Minibinder design against the RNA polymerase subunit Rpo6

The target is Rpo6, a subunit of DNA-directed RNA polymerase.

Target sequence: MWPTDRLTRFEVARIVGARALQIALGAPVLVKLKKGEKFNPIELAKREFMEGIVPITVKRPLPTGEKVVIDIKKAIKNWIKEYGSL

Starting binder sequence: SEEEELRRLVREAVAYFGEFLRSYLPEDEEFSEDELLFVFLDVFKIIYKYKESLDERAQELIDQILEAIKEGDKKGVIEAFFELIDYVEEQQ

Predicted structure:
């Protein structure tokens, strides 16, 4: 069973992909754009993820059919510790 | 117009998702259908809310994705979703 304080790469893809889509559709961005930076929802979503402030909840289905909520801040911290980046 | 601007934004959003997906989940790796569906289904829920802002062909592809979901046709969901992404990217 995958630990609830770690993300799979598919969970990361879901978080970042969904967030990029939200940003592209007008959701408030939670990081500041740098001076002269082009608006790029993918890069902004990646930055929100890397800063641990992405506003996405992940519910992981267990083999029992139940879903558990991932501790997203701890899971992102562990991702960065293990992989360094996206 | 506001309608045309919304359509442009939705197309761009779908295209951004496609770009991210291909860079982060390379096509030369083998993924199970369940792994890809896990990524697609939440994104699809967002796209579906904006279906009517898109042109008729894009709407048909979105409906095709929904029908494949209803039928449990995992391969059909994946294929139609990639077809939607490709179609939108060609219009950009």
């Amino acid at each position: 069973m995958w630990p609830t304080d770690r993300l799979t790469r598919f969970e990361v893809a879901r978080i970042v992909g969904a967030r990029a889509l939200q940003i592209a559709l007008g959701a408030p961005v939670l990081v500041k754009l740098k001076k002269g930076e082009k608006f790029n929802p993918i890069e902004l979503a990646k930055r929100e993820f890397m800063e641990g402030i992405v506003p996405i909840t992940v519910k992981r289905p267990l083999p029992t059919g139940e879903k558990v909520v991932i501790d997203i801040k701890k899971a992102i911290k562990n991702w960065i510790k293990e992989y360094g980046s996206l | 117009s506001e309608e045309e601007e919304l359509r442009r934004l939705v197309r761009e959003a779908v295209a951004y998702f496609g770009e991210f997906l291909r860079s982060y989940l390379p096509e030369d790796e083998e993924f199970s259908e369940d792994e890809l569906l896990f990524v697609f289904l939440d994104v699809f829920k967002i796209i579906y809310k904006y279906k009517e802002s898109l042109d008729e062909r894009a709407q048909e592809l979105i409906d095709q994705i929904l029908e494949a979901i209803k039928e449990g046709d995992k391969k059909g969901v994946i294929e139609a979703f990639f077809e939607l992404i490709d179609y939108v990217e060609e219009q950009q």

Every structure, contact and outcome below is computed by a structural model, not measured; the effects are likely, but no experiment has verified them.

Step 1. The starting design is the first current lead, and the mutation is F17->Y. F17 sits on helix 1 of the binder and packs against the target's G17. The change is predicted to be strongly damaging, so the current lead stays as it is. The model no longer settles on a reliable placement, and no new contacts can be read. Tyrosine keeps the aromatic ring but adds a polar hydroxyl, which may find no good place in this version of the interface.

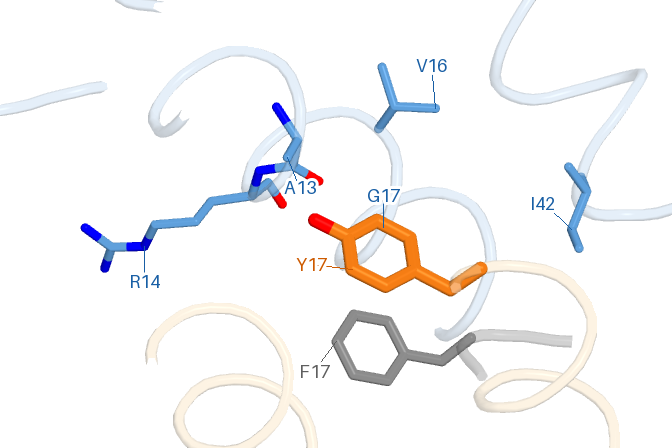
Close-up of the binder mutation F17->Y, with the old side chain in gray, the new one in orange and target residues A13, R14, V16, G17 and I42 in blue. Throughout, dashed lines are the polar contacts of just the one model drawn; the description keeps to bonds found in a majority of the models.

Step 2. Three mutations come together: L25->E + F38->Y + D42->S. Binder L25, in the loop after helix 1, packs on the target's F10 and A13. On helix 2, F38 packs on target F10, E11 and R14, and its backbone hydrogen-bonds to R14; D42 forms a salt bridge with the same arginine. The set is predicted to be severely damaging and is dropped. With no trustworthy pose, the three effects cannot be separated. One likely contributor is the loss of D42's negative charge opposite the positive R14.

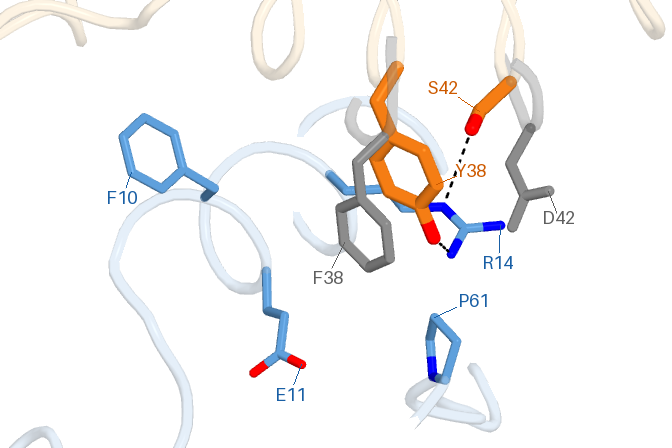
Close-up of the binder mutations F38->Y and D42->S, with target residues F10, E11, R14 and P61.

Step 3. The next pair is V39->I + V43->G, both on the binder's helix 2. V39 packs on the target's F10 and A13, while V43 packs on A18. Together they are predicted to be advantageous, and both carry forward into a new current lead. I39 keeps the contacts with F10 and A13, whereas G43 only grazes L21. Elsewhere, binder L9 gains a contact with target L25, A13 with A24 and F17 with L21, although binder L25 no longer reaches F10. The smaller residue at 43 may let the helices sit slightly differently, but the pair was not tested apart.

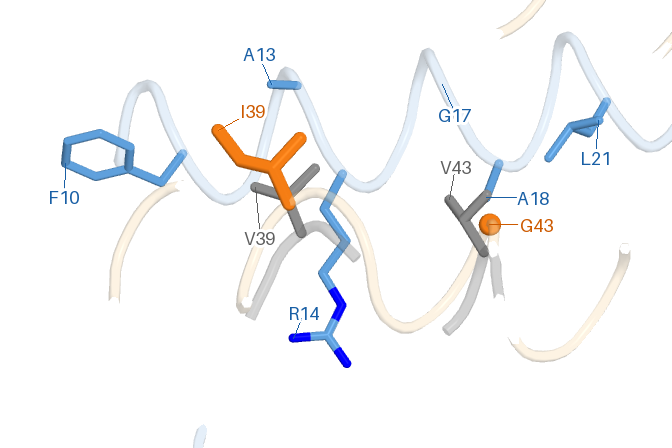
Close-up of the binder mutations V39->I and V43->G, with target residues F10, A13, R14, G17, A18 and L21.

Step 4. Here F38->Y + G43->F are made in the current lead. F38 still packs on target F10, E11 and R14 and keeps its backbone hydrogen bond to R14; G43 lies lightly against L21. The pair is predicted to be strongly damaging, and neither mutation is kept. The predicted binding arrangement becomes unreliable. Placing a large phenylalanine where glycine sat probably crowds the contact near L21, though the share owed to F38->Y is unknown.

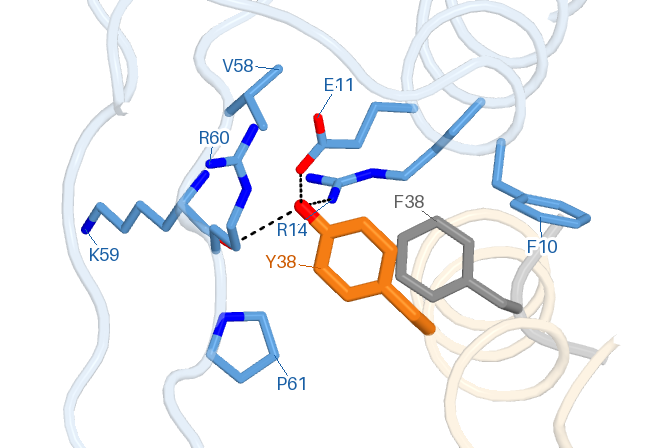
Close-up of the binder mutation F38->Y, with target residues F10, E11, R14, V58, K59, R60 and P61.

Step 5. I39->A + I46->A trim two isoleucines on the binder's helix 2. I39 packs on target F10 and A13, and I46 on A18 and L21. This, too, is predicted to be highly damaging, leaving the current lead unchanged. No dependable pose remains to show which contacts survive. Alanine is much smaller than isoleucine, so a loss of nonpolar contact area at both places is a reasonable inference.

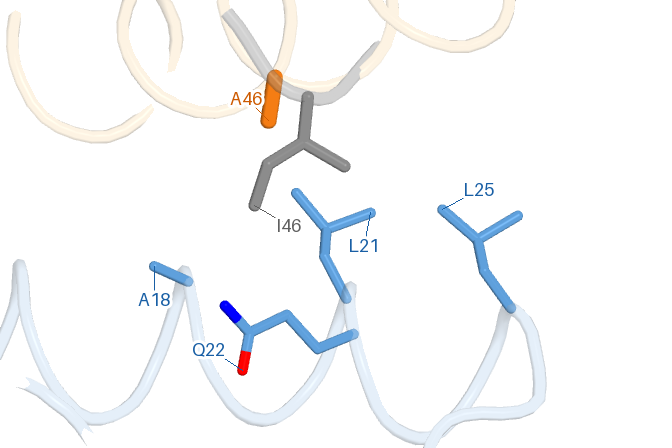
Close-up of the binder mutation I46->A, laid onto the earlier design's pose, with target residues A18, L21, Q22 and L25.

Step 6. The mutations are L9->Y + E35->L. Binder L9, on helix 1, packs on the target's L25; E35, on helix 2, packs on F10. The prediction is again strongly damaging, and both original residues stay. The model cannot place this variant with confidence. Tyrosine is bulkier and more polar than leucine, which may suit the spot beside L25 poorly, but the change at 35 could matter as much.

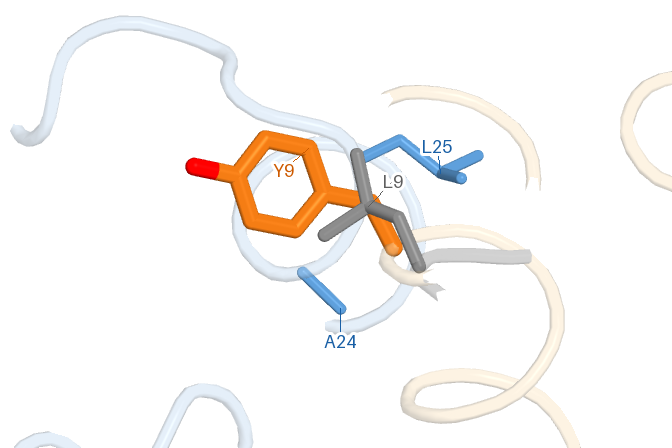
Close-up of the binder mutation L9->Y, laid onto the earlier design's pose, with target residues A24 and L25.

Step 7. A single mutation, F20->Y, falls in the middle of the binder's helix 1. F20 packs on four target residues: A13, V16, G17 and I42. Changing it is predicted to be very damaging, so phenylalanine remains in the current lead. The pose is lost, and with it any view of the new contacts. The likely problem is a polar hydroxyl introduced among mostly nonpolar neighbors.

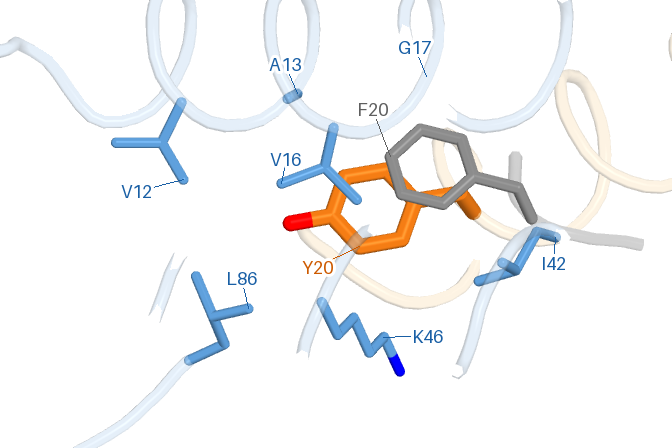
Close-up of the binder mutation F20->Y, with target residues V12, A13, V16, G17, I42, K46 and L86.

Step 8. F38->V returns to helix 2, where F38 packs on the target's F10, E11 and R14 and hydrogen-bonds to R14 through its backbone. This mutation is predicted to be advantageous, and V38 joins the current lead. V38 still packs on F10 and R14, but the contact with E11 and the backbone hydrogen bond disappear. Meanwhile the side chain of binder Y16 gains a hydrogen bond to the backbone of target F39, and binder E30 forms a salt bridge with R9. A smaller nonpolar side chain seems to be enough at 38, perhaps allowing these gains elsewhere.

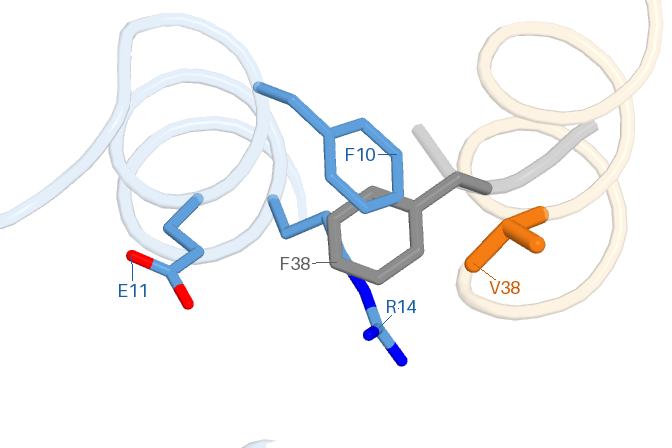
Close-up of the binder mutation F38->V, with target residues F10, E11 and R14.

Step 9. Three mutations follow: Y16->I + F20->L + D42->E. On helix 1, Y16 packs on target N40 and P41 and hydrogen-bonds to the backbone of F39, while F20 packs on A13, V16, G17 and I42. On helix 2, D42 holds its salt bridge with R14. The trio is predicted to be strongly damaging and is set aside. No credible pose is left. Since glutamate preserves the charge at 42, the loss of two aromatic rings on helix 1 is the more likely cause, though this is not isolated.

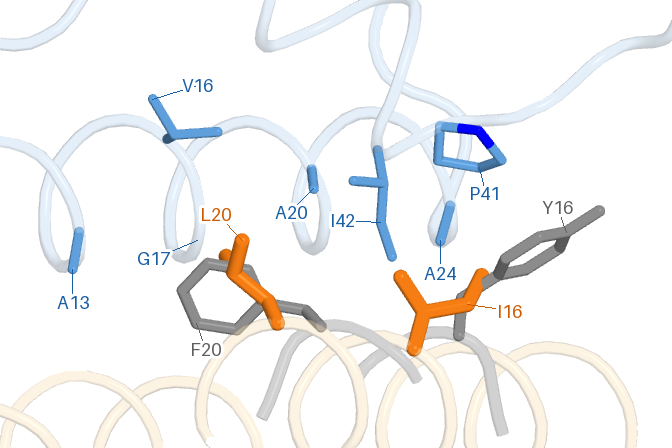
Close-up of the binder mutations Y16->I and F20->L, with target residues A13, V16, G17, A20, A24, P41 and I42.

Step 10. A13->I + Y16->L + F17->L all change helix 1. Binder A13 packs on target A24 and L25, Y16 contacts F39, N40 and P41, and F17 packs on L21. The combination is predicted to be heavily damaging, and the current lead stands. Once more the placement is too uncertain to read. Isoleucine may be too large for the spot alanine fills, but the three changes cannot be told apart.

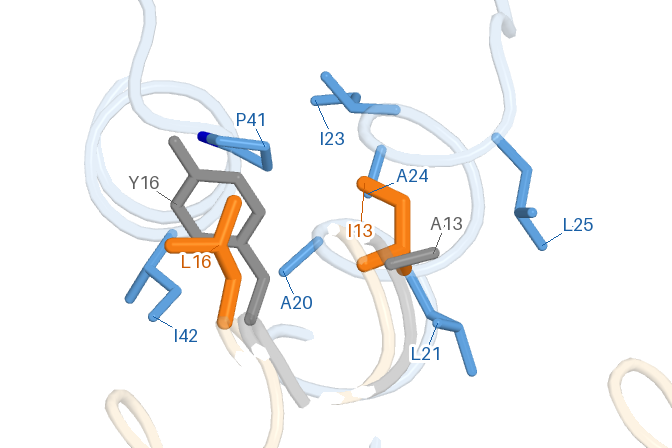
Close-up of the binder mutations A13->I and Y16->L, laid onto the earlier design's pose, with target residues A20, L21, I23, A24, L25, P41 and I42.

Step 11. Y50->R is made alone on the binder's helix 2, where Y50 packs on the target's L25. It is predicted to be strongly damaging, and tyrosine is retained. The variant has no reliable pose. Arginine replaces an aromatic ring with a charged chain, a probable mismatch for a nonpolar leucine.

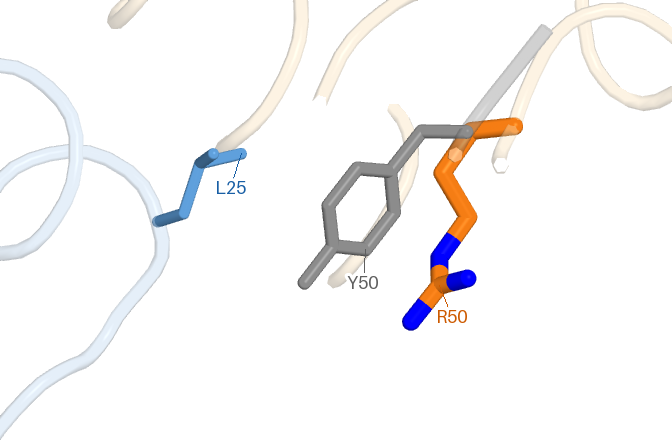
Close-up of the binder mutation Y50->R, laid onto the earlier design's pose, with target residue L25.

Step 12. F20->Y is tried again, now with V38 in the background. F20 packs on target A13, V16, G17 and I42, as before. The mutation is again predicted to be strongly damaging and is not carried forward. This time the pose is clear: Y20 keeps all four contacts and its side chain gains a hydrogen bond to the backbone of A13, while binder Y24 stops packing on A13. These contacts do not explain so large a drop.

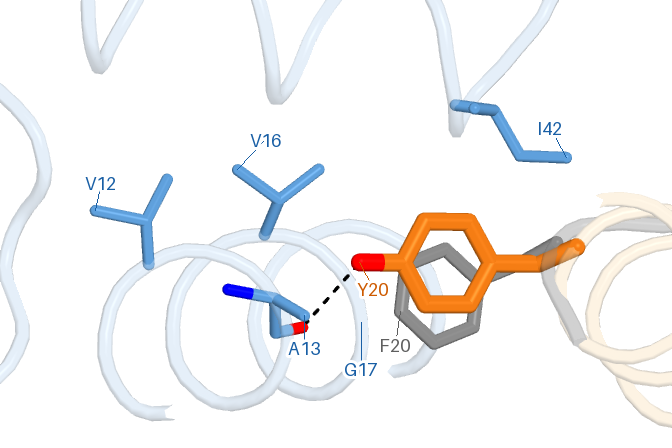
Close-up of the binder mutation F20->Y, with target residues V12, A13, V16, G17 and I42.

Step 13. F17->M, on helix 1, replaces a phenylalanine that packs on the target's L21. This single change is predicted to be very damaging, so F17 stays. The model gives no firm placement for the variant. Methionine is nonpolar but lacks an aromatic ring, which may be what this position needs.

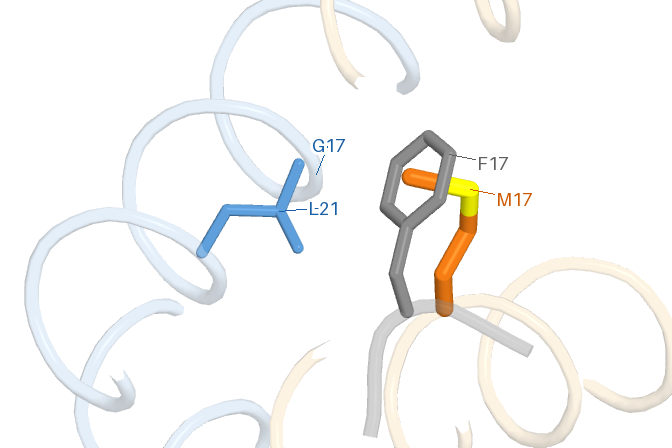
Close-up of the binder mutation F17->M, with target residues G17 and L21.

Step 14. The mutations are E12->R + Y16->W + F17->Y, all on helix 1. E12 makes no steady contact with the target; Y16 packs on N40 and P41 and hydrogen-bonds to the backbone of F39; F17 packs on L21. Together they are predicted to be advantageous, and all three enter the current lead. R12 still makes no steady contact. W16 loses the hydrogen bond but packs on A24, N40, P41 and I42, and Y17 touches both G17 and L21. Tryptophan's larger aromatic surface plausibly helps, though no single mutation can claim the gain.

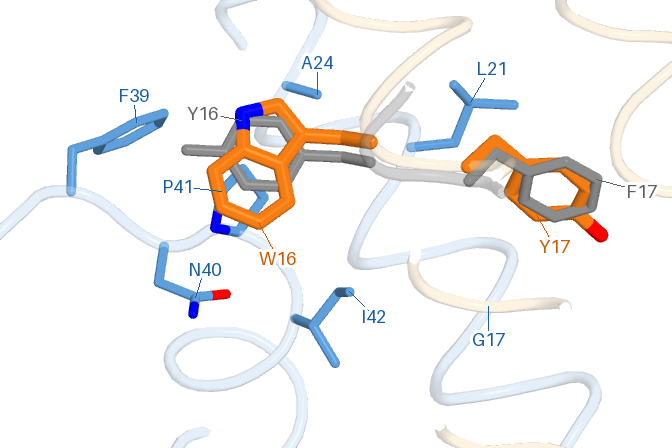
Close-up of the binder mutations Y16->W and F17->Y, with target residues G17, L21, A24, F39, N40, P41 and I42.

Step 15. V10->L + V38->G pairs a light contact with a firmer one: V10, on helix 1, just reaches target L25, while V38, on helix 2, packs on F10 and R14. The pair is predicted to be strongly damaging, and both valines stay. L10 touches L25 as lightly as before, but G38 has only faint contact with F10 and R14. Glycine has no side chain to fill that space, a likely part of the loss. W16 also gives up its contacts with N40 and I42.

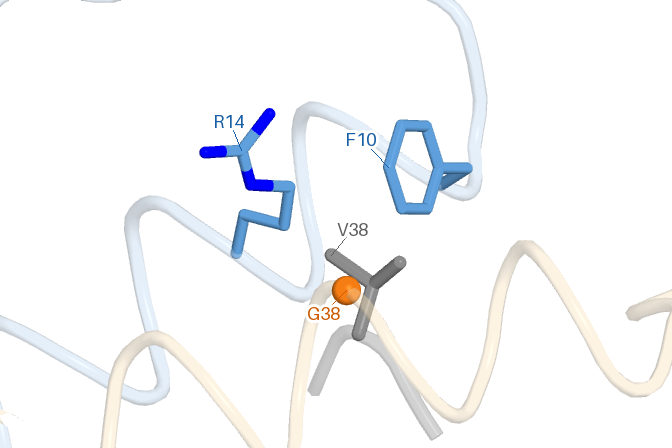
Close-up of the binder mutation V38->G, with target residues F10 and R14.

Step 16. F31->Q + I39->Y both alter contacts with the target's F10. Binder F31, in the loop, packs on R9, F10 and A13; I39, on helix 2, packs on F10. The pair is predicted to be severely damaging and is rejected. No confident arrangement emerges. Both mutations add polar groups where nonpolar side chains sat, a plausible but unseparated cause.

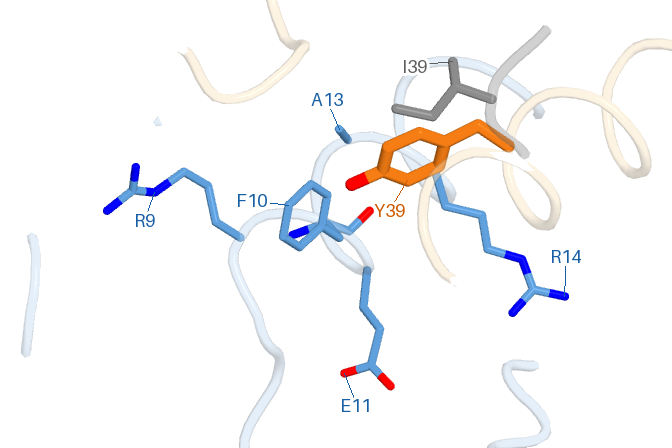
Close-up of the binder mutation I39->Y, with target residues R9, F10, E11, A13 and R14.

The best design is therefore the lead from step 14, predicted to be far better than the start. It carries E12->R, Y16->W, F17->Y, F38->V, V39->I and V43->G.

Final binder sequence: SEEEELRRLVRRAVAWYGEFLRSYLPEDEEFSEDELLVIFLDGFKIIYKYKESLDERAQELIDQILEAIKEGDKKGVIEAFFELIDYVEEQQ

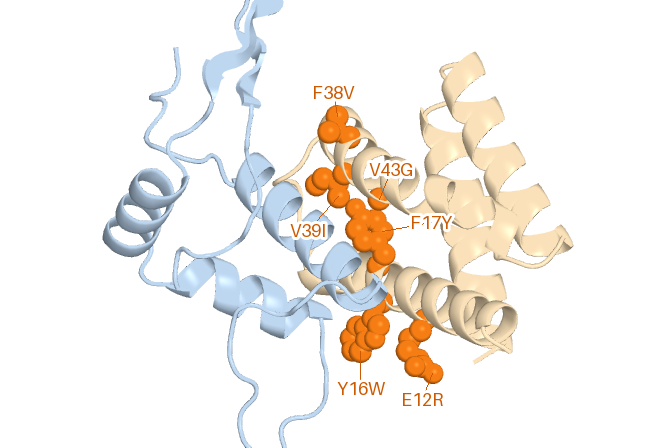
The whole final complex, with the target in pale blue, the binder in pale orange and the side chains that differ from the start as orange spheres.

What this target wants from a binder, as far as the predictions go, is a largely nonpolar two-helix surface with a few well-placed charges. On helix 1, position 20 favors phenylalanine: tyrosine fails twice on its own, even with its contacts kept. Position 16 favors a large aromatic residue against the target's N40, P41 and I42, although tryptophan was tested only in company. Position 17 depends on its surroundings, since tyrosine fails alone in the starting design but belongs to a successful trio later; methionine fails alone.

On helix 2, position 38 favors valine against F10 and R14. Tyrosine and glycine there appear only in failed combinations. Position 39 seems to suit isoleucine, and position 43 a small residue, with the same caution about paired mutations. Position 50 favors tyrosine over arginine beside L25. The salt bridges from binder D42 to R14 and from E30 to R9 are worth keeping, though neither was tested alone.

The predictions advise against charge beside L25, polar groups around F10, and trimming the isoleucines of helix 2. They also show that keeping the contacts does not guarantee a good outcome, and that a mutation can fare differently once its neighbors change.